The binder covers a largely hydrophobic surface on a helix-turn-helix domain from Thermoanaerobacter. Leucine, isoleucine and phenylalanine side chains from the target's helices make up much of this surface, with charged residues nearby. The starting design, a 91-residue minibinder, lays its first two helices across it.

Target sequence: MEERGRLFGIILKAKQGDKEAIEEIIKRFESLIMGSIKDVDEEIKEELRQDLIEIIIKAVKNFKTN

Starting binder sequence: SRKKLIIKRYSILLKNVKEEIDEEEDKDDEDDDEVLLYAAIYQTLVPQYLELKKEEKDDENEDEIEEDEKEAEKIEKILKILVKKVEKKDQ

This is the structural model for those sequences.
């Protein structure tokens, strides 16, 4: 059993529900998320950010490791 | 509507992630782990996005759905290459 890349191992831990791994993934996607909502009204920007974060979390949990 | 707004911002997120994947392909191998992460997440994001778009049922969505499916196939090929690369490094 060899070590896979550090980030790939983080995905595996996040899939198991590891909160620190989930936060690490969110951090890496945060600039991409903010870029996708940068022109949205500030009144709804934070809510959309949270929606996209939950989408990322769901995607990680659905990731197939085989 | 709120649903259309989410779908639009989701599509922009997909484009941003794909752009990161394309940029990392042109660079040195040092960022293979990040490209692997982005490709893996992109591949799981697309099915969720396509499901949302199919619920809208309009003509604009049909063209975008077909285009998104083609991009997903391209990203899947990239992901297979990256997984092989990581496995080689582990040997």
């Amino acid at each position: 059993m060899e070590e896979r890349g550090r980030l790939f191992g983080i995905i595996l831990k996040a899939k198991q529900g590891d909160k620190e791994a989930i936060e690490e993934i969110i951090k890496r996607f945060e600039s991409l998320i903010m870029g996708s909502i940068k022109d949205v009204d500030e009144e709804i920007k934070e809510e959309l950010r949270q929606d996209l974060i939950e989408i990322i979390i769901k995607a990680v949990k659905n990731f197939k490791t085989n | 509507s709120r649903k259309k707004l989410i779908i639009k911002r989701y599509s922009i997120l997909l484009k941003n992630v794909k752009e990161e994947i394309d940029e990392e392909e042109d660079k040195d191998d040092e960022d293979d782990d990040e490209v692997l992460l982005y490709a893996a997440i992109y591949q799981t994001l697309v099915p969720q996005y396509l499901e949302l778009k199919k619920e809208e049922k309009d003509d604009e969505n049909e063209d975008e759905i077909e285009e998104d499916e083609k991009e997903a196939e391209k990203i899947e090929k990239i992901l297979k290459i990256l997984v092989k690369k990581v496995e080689k490094k582990d040997q």

All structures and binding effects described here are computed, not measured at the bench. Each step mutates the parent sequence, meaning the best binder so far.

## Step 1: R2Y

Binder Arg2, on helix 1, forms salt bridges with target Glu47 and Asp51. Replacing it with tyrosine is predicted to weaken binding greatly. The model finds no reliable bound arrangement, perhaps because a neutral ring cannot replace the charge pairing.

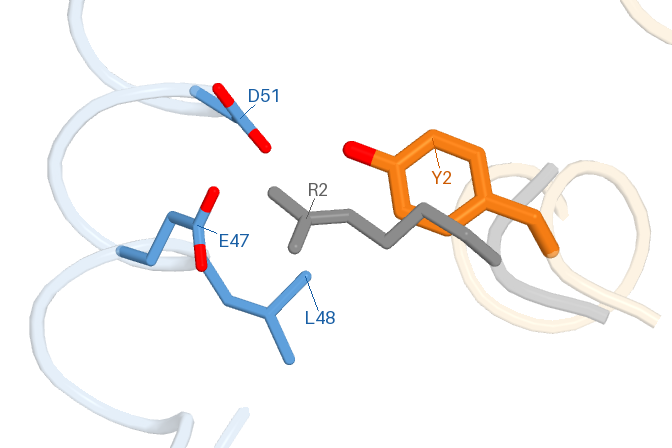
R2Y overlaid on the parent pose, with the old side chain gray, the new one orange, and target Glu47, Leu48 and Asp51 blue. Each close-up shows one of several predicted models, with close polar atoms joined by dashes; only those that persist from model to model count as bonds in the text.

## Step 2: I12N

Binder Ile12 rests against target Ser36 and here becomes asparagine. Predicted affinity decreases sharply, and the binder's placement becomes uncertain. A polar amide is costly to shield from water, which may matter where a hydrocarbon side chain used to sit.

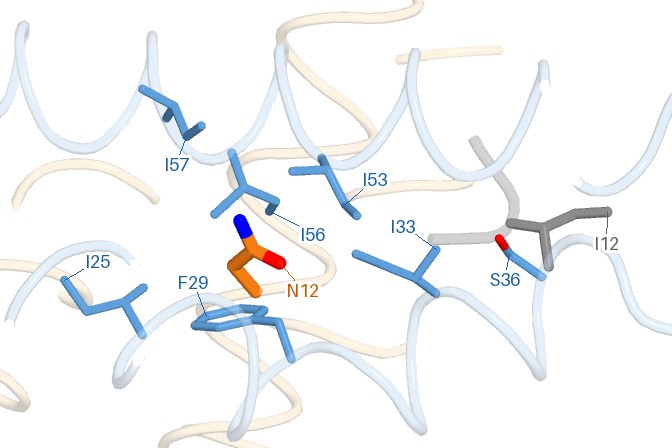
I12N overlaid on the parent pose, with target residues including Phe29, Ile33 and Ser36.

## Step 3: V17T

Binder Val17 touches target Phe29, and threonine keeps its shape while trading a methyl group for a hydroxyl. The variant is far less likely to bind, by the model. With no dependable structure to inspect, the contacts cannot explain so large an effect.

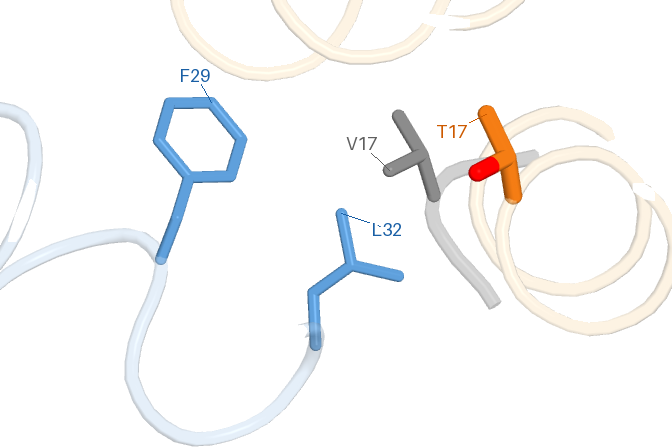
V17T beside target Phe29 and Leu32.

## Step 4: L13I

Binder Leu13, nestled among target Leu32, Ile33 and Leu52, becomes its isomer isoleucine. This is expected to hurt badly, and no convincing complex emerges. Moving the branch closer to the backbone probably spoils a close fit.

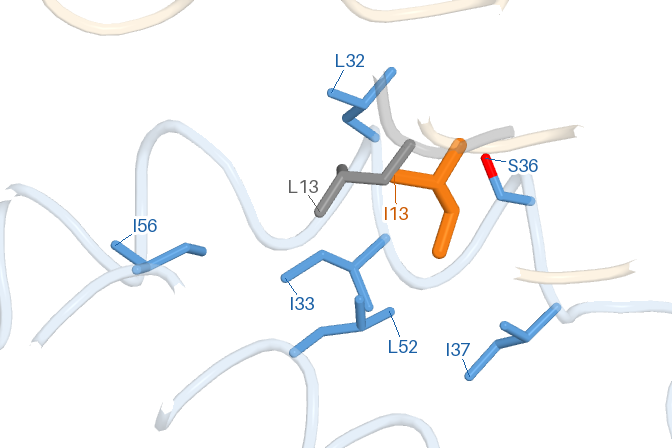
L13I among target Leu32, Ile33, Leu52 and their neighbors.

## Step 5: E20L

Binder Glu20 lies against target Leu32. With leucine in its place, the design is far inferior by the score and cannot be positioned reliably. Pairing two leucines sounds favorable, and the original contact does not account for the loss.

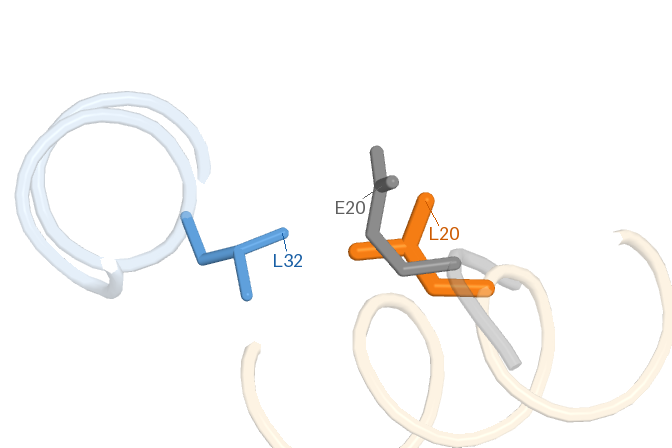
E20L next to target Leu32.

## Step 6: A40W

On helix 2, binder Ala40 meets target Phe63. Mutation to tryptophan is predicted to weaken binding. The ring reaches target Ile11 as well as Phe63, but other contacts vanish, including binder Ile41 with target Val60 and binder Asn16 with target Leu32. Its bulk may prop the surfaces apart.

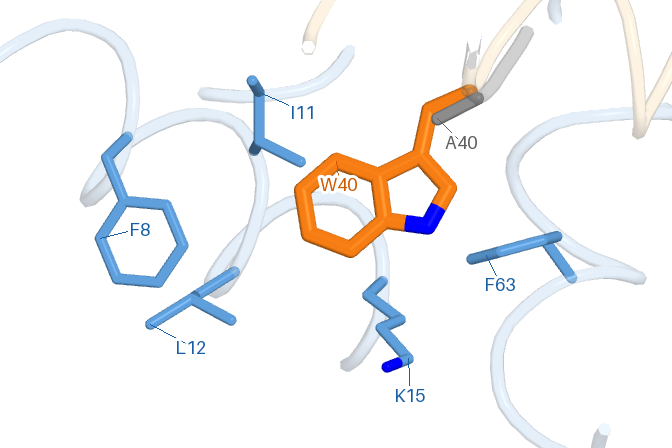
A40W with target Phe8, Ile11, Leu12, Lys15 and Phe63.

## Step 7: N16L

Binder Asn16, on helix 1, touches target Leu32 and hydrogen-bonds to its backbone. When it becomes leucine, predicted affinity increases, and this variant replaces the starting design as the parent sequence.

Leu16 gives up the hydrogen bond but contacts both Leu32 and Ile33 of the target. The binder also shifts: its Arg9 gains target Leu48 and Leu52 and a salt bridge to Asp51, while its Arg2 loses both salt bridges. The benefit likely comes from a better hydrophobic match together with this repositioning.

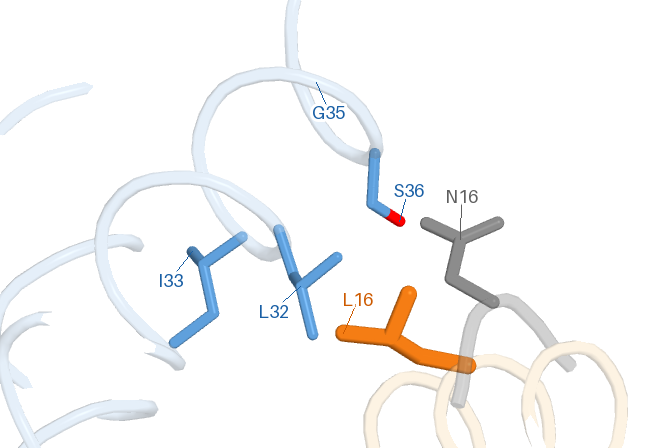
N16L near target Leu32, Ile33, Gly35 and Ser36.

## Step 8: L13R

Binder Leu13 now sits among target Ile33, Leu52, Ile55 and Ile56. Arginine here is expected to hurt severely, and the model settles on no clear placement. Burying a charge among these side chains is probably costly, and the earlier isoleucine result suggests that shape matters too.

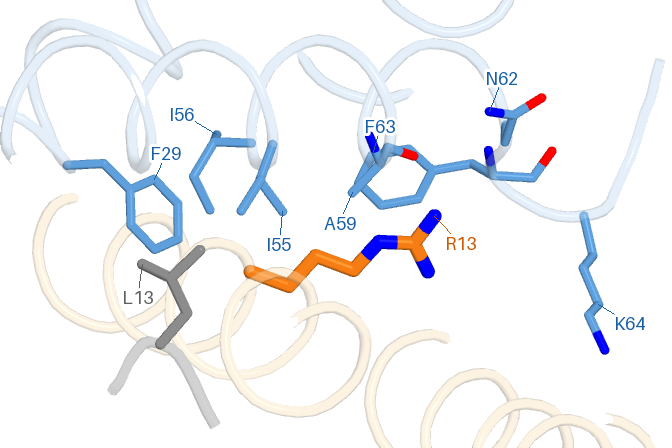
L13R overlaid on the parent pose, with target residues including Phe29, Ile55 and Ile56.

## Step 9: A40G

This mutation removes the methyl group with which binder Ala40 touches target Phe63. It is predicted to strengthen binding and joins N16L in the parent sequence.

Gly40 only grazes target Phe63 and Lys64. However, binder Leu36 now reaches target Phe63, and binder Leu16 reaches target Phe29. Binder Asp33 gains a salt bridge to target Arg6 while losing a backbone hydrogen bond to target Leu7. Glycine usually destabilizes helices, but here the extra room may let neighboring residues settle closer.

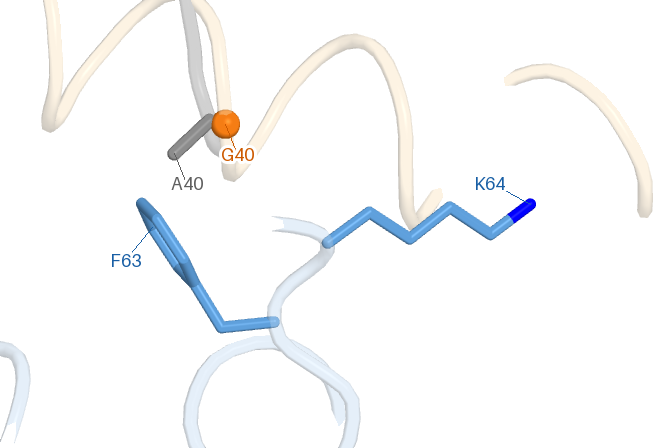
A40G opposite target Phe63 and Lys64.

## Step 10: L79K

Binder Leu79, on helix 3, just brushes target Lys64. With lysine there, predicted affinity decreases steeply. Lys79 makes no lasting target contact, and the links from binder Leu16 to target Phe29 and binder Asp33 to target Arg6 disappear. Leu79 may matter mainly by supporting the binder's own fold.

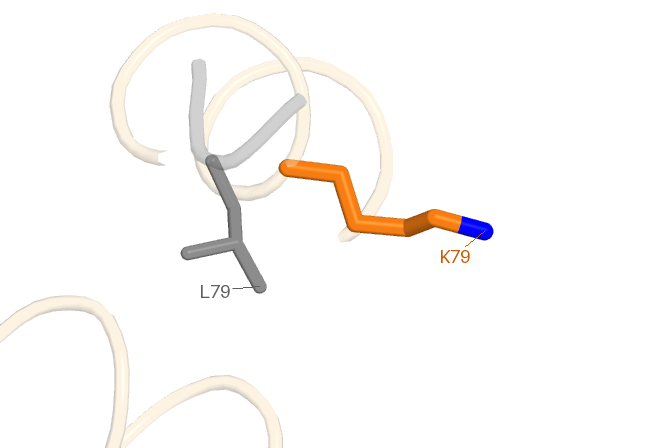
L79K with the parent binder overlaid on the new pose and no target residue near enough to draw.

## Step 11: R9Y/L16Q

Binder Arg9 lies along target Leu48, Leu52 and Ile55 and pairs with Asp51, while binder Leu16 covers target Phe29, Leu32 and Ile33. Changing them to tyrosine and glutamine gives a design far inferior by the score.

The binder moves, placing Tyr9 against target Ser36, Ile37, Val40 and Leu48 and leaving Gln16 with only glancing contacts. Losing either the salt bridge or the hydrophobic patch could be responsible, and this step cannot separate them.

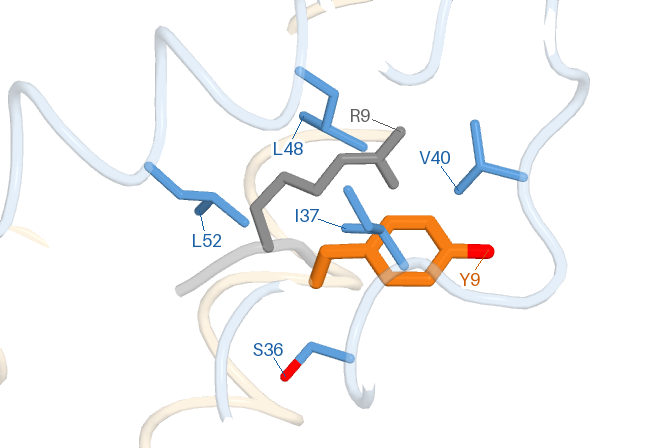
R9Y with the parent binder overlaid on the new pose, near target Ser36, Ile37, Val40, Leu48 and Leu52.

## Step 12: K89A

Binder Lys89, on helix 3, sits near the similarly charged target Arg6. Trimming it to alanine leaves predicted affinity essentially unchanged, and the mutation is not kept. Ala89 scarcely reaches that arginine, and any repulsion it relieves is probably minor.

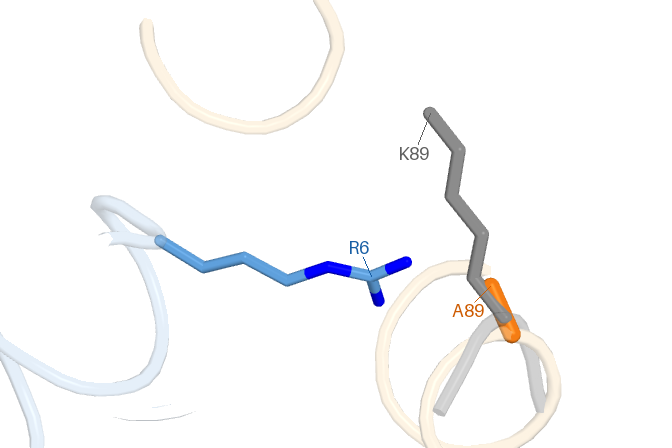
K89A near target Arg6.

## Step 13: G40L

Binder Gly40, lightly touching target Phe63 and Lys64, becomes leucine. The result is much less likely to bind, by the model, and has no trustworthy bound structure. Crowding is a plausible cause, although size cannot be the whole story, since the larger tryptophan is less damaging in the starting design.

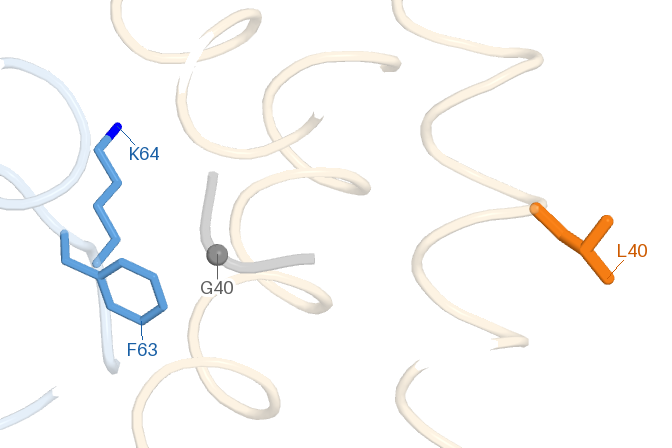
G40L overlaid on the parent pose, beside target Phe63 and Lys64.

## Step 14: V17T/D33E

Binder Val17 contacts target Phe29. On helix 2, binder Asp33 pairs with target Arg6, touches Leu7 and Phe8, and hydrogen-bonds to the Phe8 backbone. Changing the two to threonine and glutamate is expected to help, and both mutations enter the parent sequence.

Thr17 still meets target Phe29. Glu33 keeps the aspartate's interactions, also lies against target Arg6, and adds a hydrogen bond to the target's Leu7 backbone. Its longer reach may explain the gain, but D33E is never tested alone. V17T by itself is predicted to hurt in step 3, though in a different parent sequence, so its role here remains open.

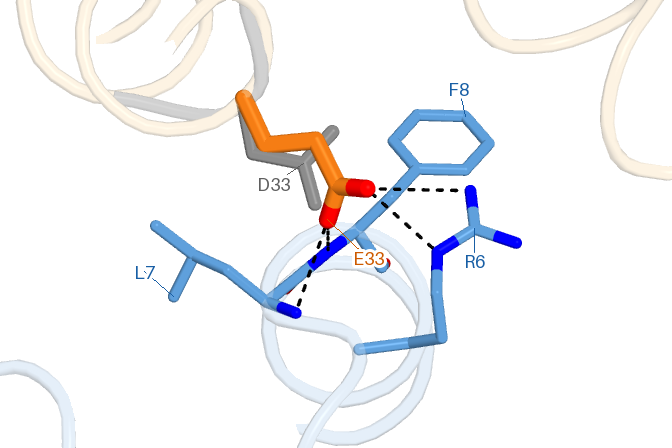
D33E with target Arg6, Leu7 and Phe8.

## Step 15: R2Y/D90L

Binder Arg2 now has no persistent target contact, and binder Asp90, on helix 3, only skims target Arg6. Substituting tyrosine and leucine is predicted to weaken binding drastically, leaving the complex poorly defined. Such sparse contacts do not explain the drop, and neither mutation can be singled out.

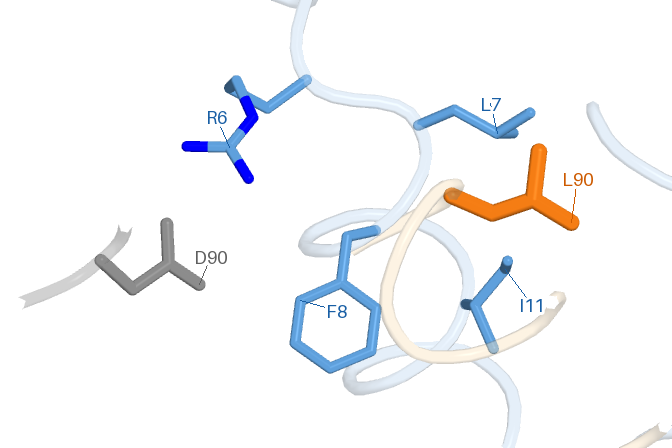
D90L overlaid on the parent pose, with target Arg6, Leu7, Phe8 and Ile11.

## Step 16: T44N/L79G

Binder Thr44, on helix 2, rests on target Ala59 and Asn62, while binder Leu79 grazes target Lys64. With asparagine and glycine at these positions, predicted affinity decreases.

Asn44 retains target Ala59 and hydrogen-bonds to the Asn62 backbone, while Gly79 has no stable target partner. Binder Glu33 loses its salt bridge, and binder Ile41 loses target Phe63. Weakened support from helix 3 would fit step 10, but either mutation could contribute.

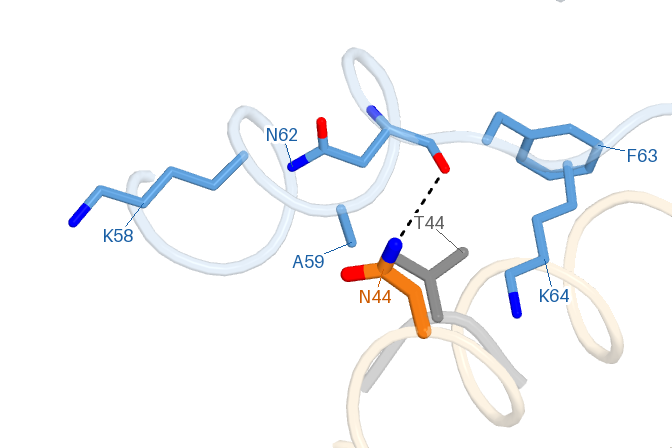
T44N near target Lys58, Ala59, Asn62, Phe63 and Lys64.

## Step 17: I12L

Binder Ile12 now leans on target Leu48 and Leu52. Exchanging it for leucine is expected to hurt greatly, and the model cannot place the binder with confidence. Together with the asparagine result, this suggests a need for isoleucine's particular shape.

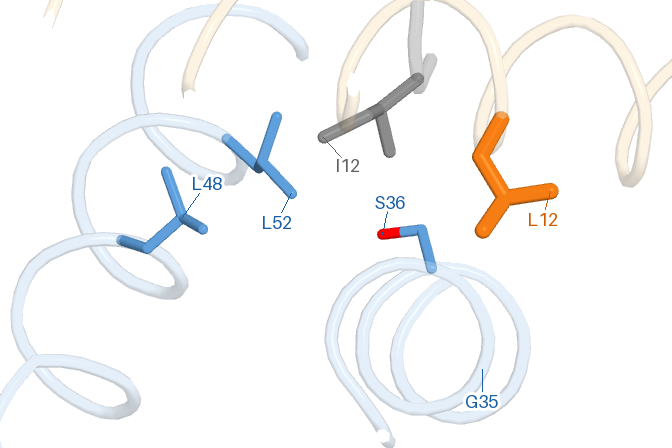
I12L overlaid on the parent pose, with target Gly35, Ser36, Leu48 and Leu52.

## Step 18: V86I

Binder Val86, on helix 3, touches target Phe8. Lengthening it to isoleucine makes the design far inferior by the score. Ile86 keeps that contact, but the binder shifts, and its Arg9, Ile12 and Leu13 lose target Ile55, Leu52 and Ile56, respectively. One extra carbon may be enough to tilt helix 1 out of position.

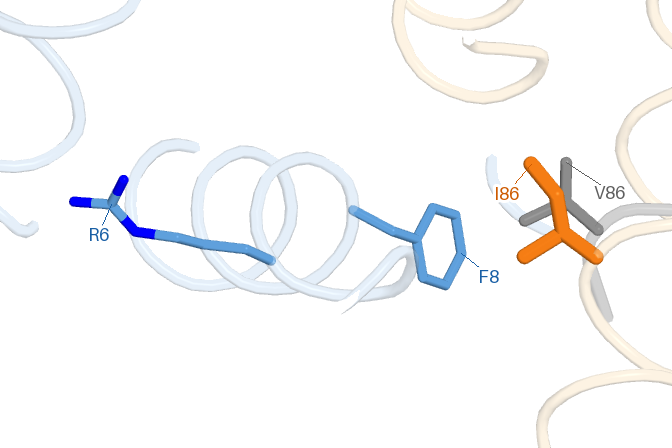
V86I beside target Arg6 and Phe8.

## What this target wants from a binder

The best design carries N16L/V17T/D33E/A40G. It is far more likely to bind than the starting design, by the model, and its interface is confidently predicted.

Final binder sequence: SRKKLIIKRYSILLKLTKEEIDEEEDKDDEDDEEVLLYAGIYQTLVPQYLELKKEEKDDENEDEIEEDEKEAEKIEKILKILVKKVEKKDQ

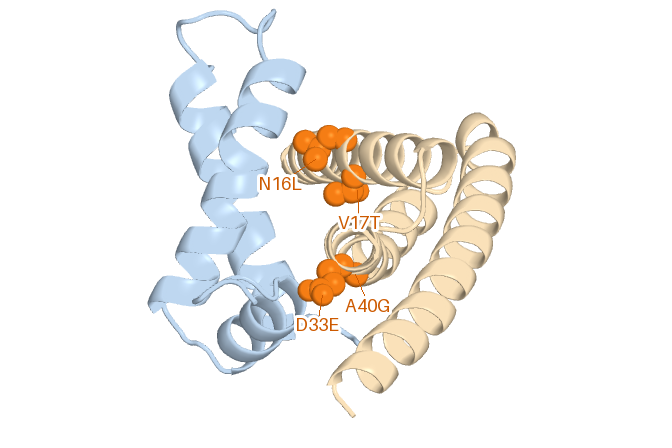
The final complex, with the target pale blue, the binder pale orange, and side chains that differ from the start as orange spheres.

The predictions favor a closely fitted hydrophobic center. On helix 1, that means Ile12 against target Leu48 and Leu52, Leu13 against target Leu52, Ile55 and Ile56, and Leu16 against target Phe29, Leu32 and Ile33. On helix 2, binder Leu36, Leu37, Tyr38, Ile41 and Leu45 extend the nonpolar cover, although no step tests them. Glycine is the preferred residue among those tried at binder position 40, facing target Phe63.

Around this center, the modelled interface pairs opposite charges: binder Arg9 with target Asp51, binder Glu33 with target Arg6, and binder Glu34 with target Arg28. The evidence for binder Thr17 and Glu33 applies only to the pair.

The predictions disfavor bulk at binder position 40, and polar residues or altered branching at 12 and 13. They also favor keeping binder Glu20, Leu79 and Val86, whose modest target contacts understate their sensitivity to mutation.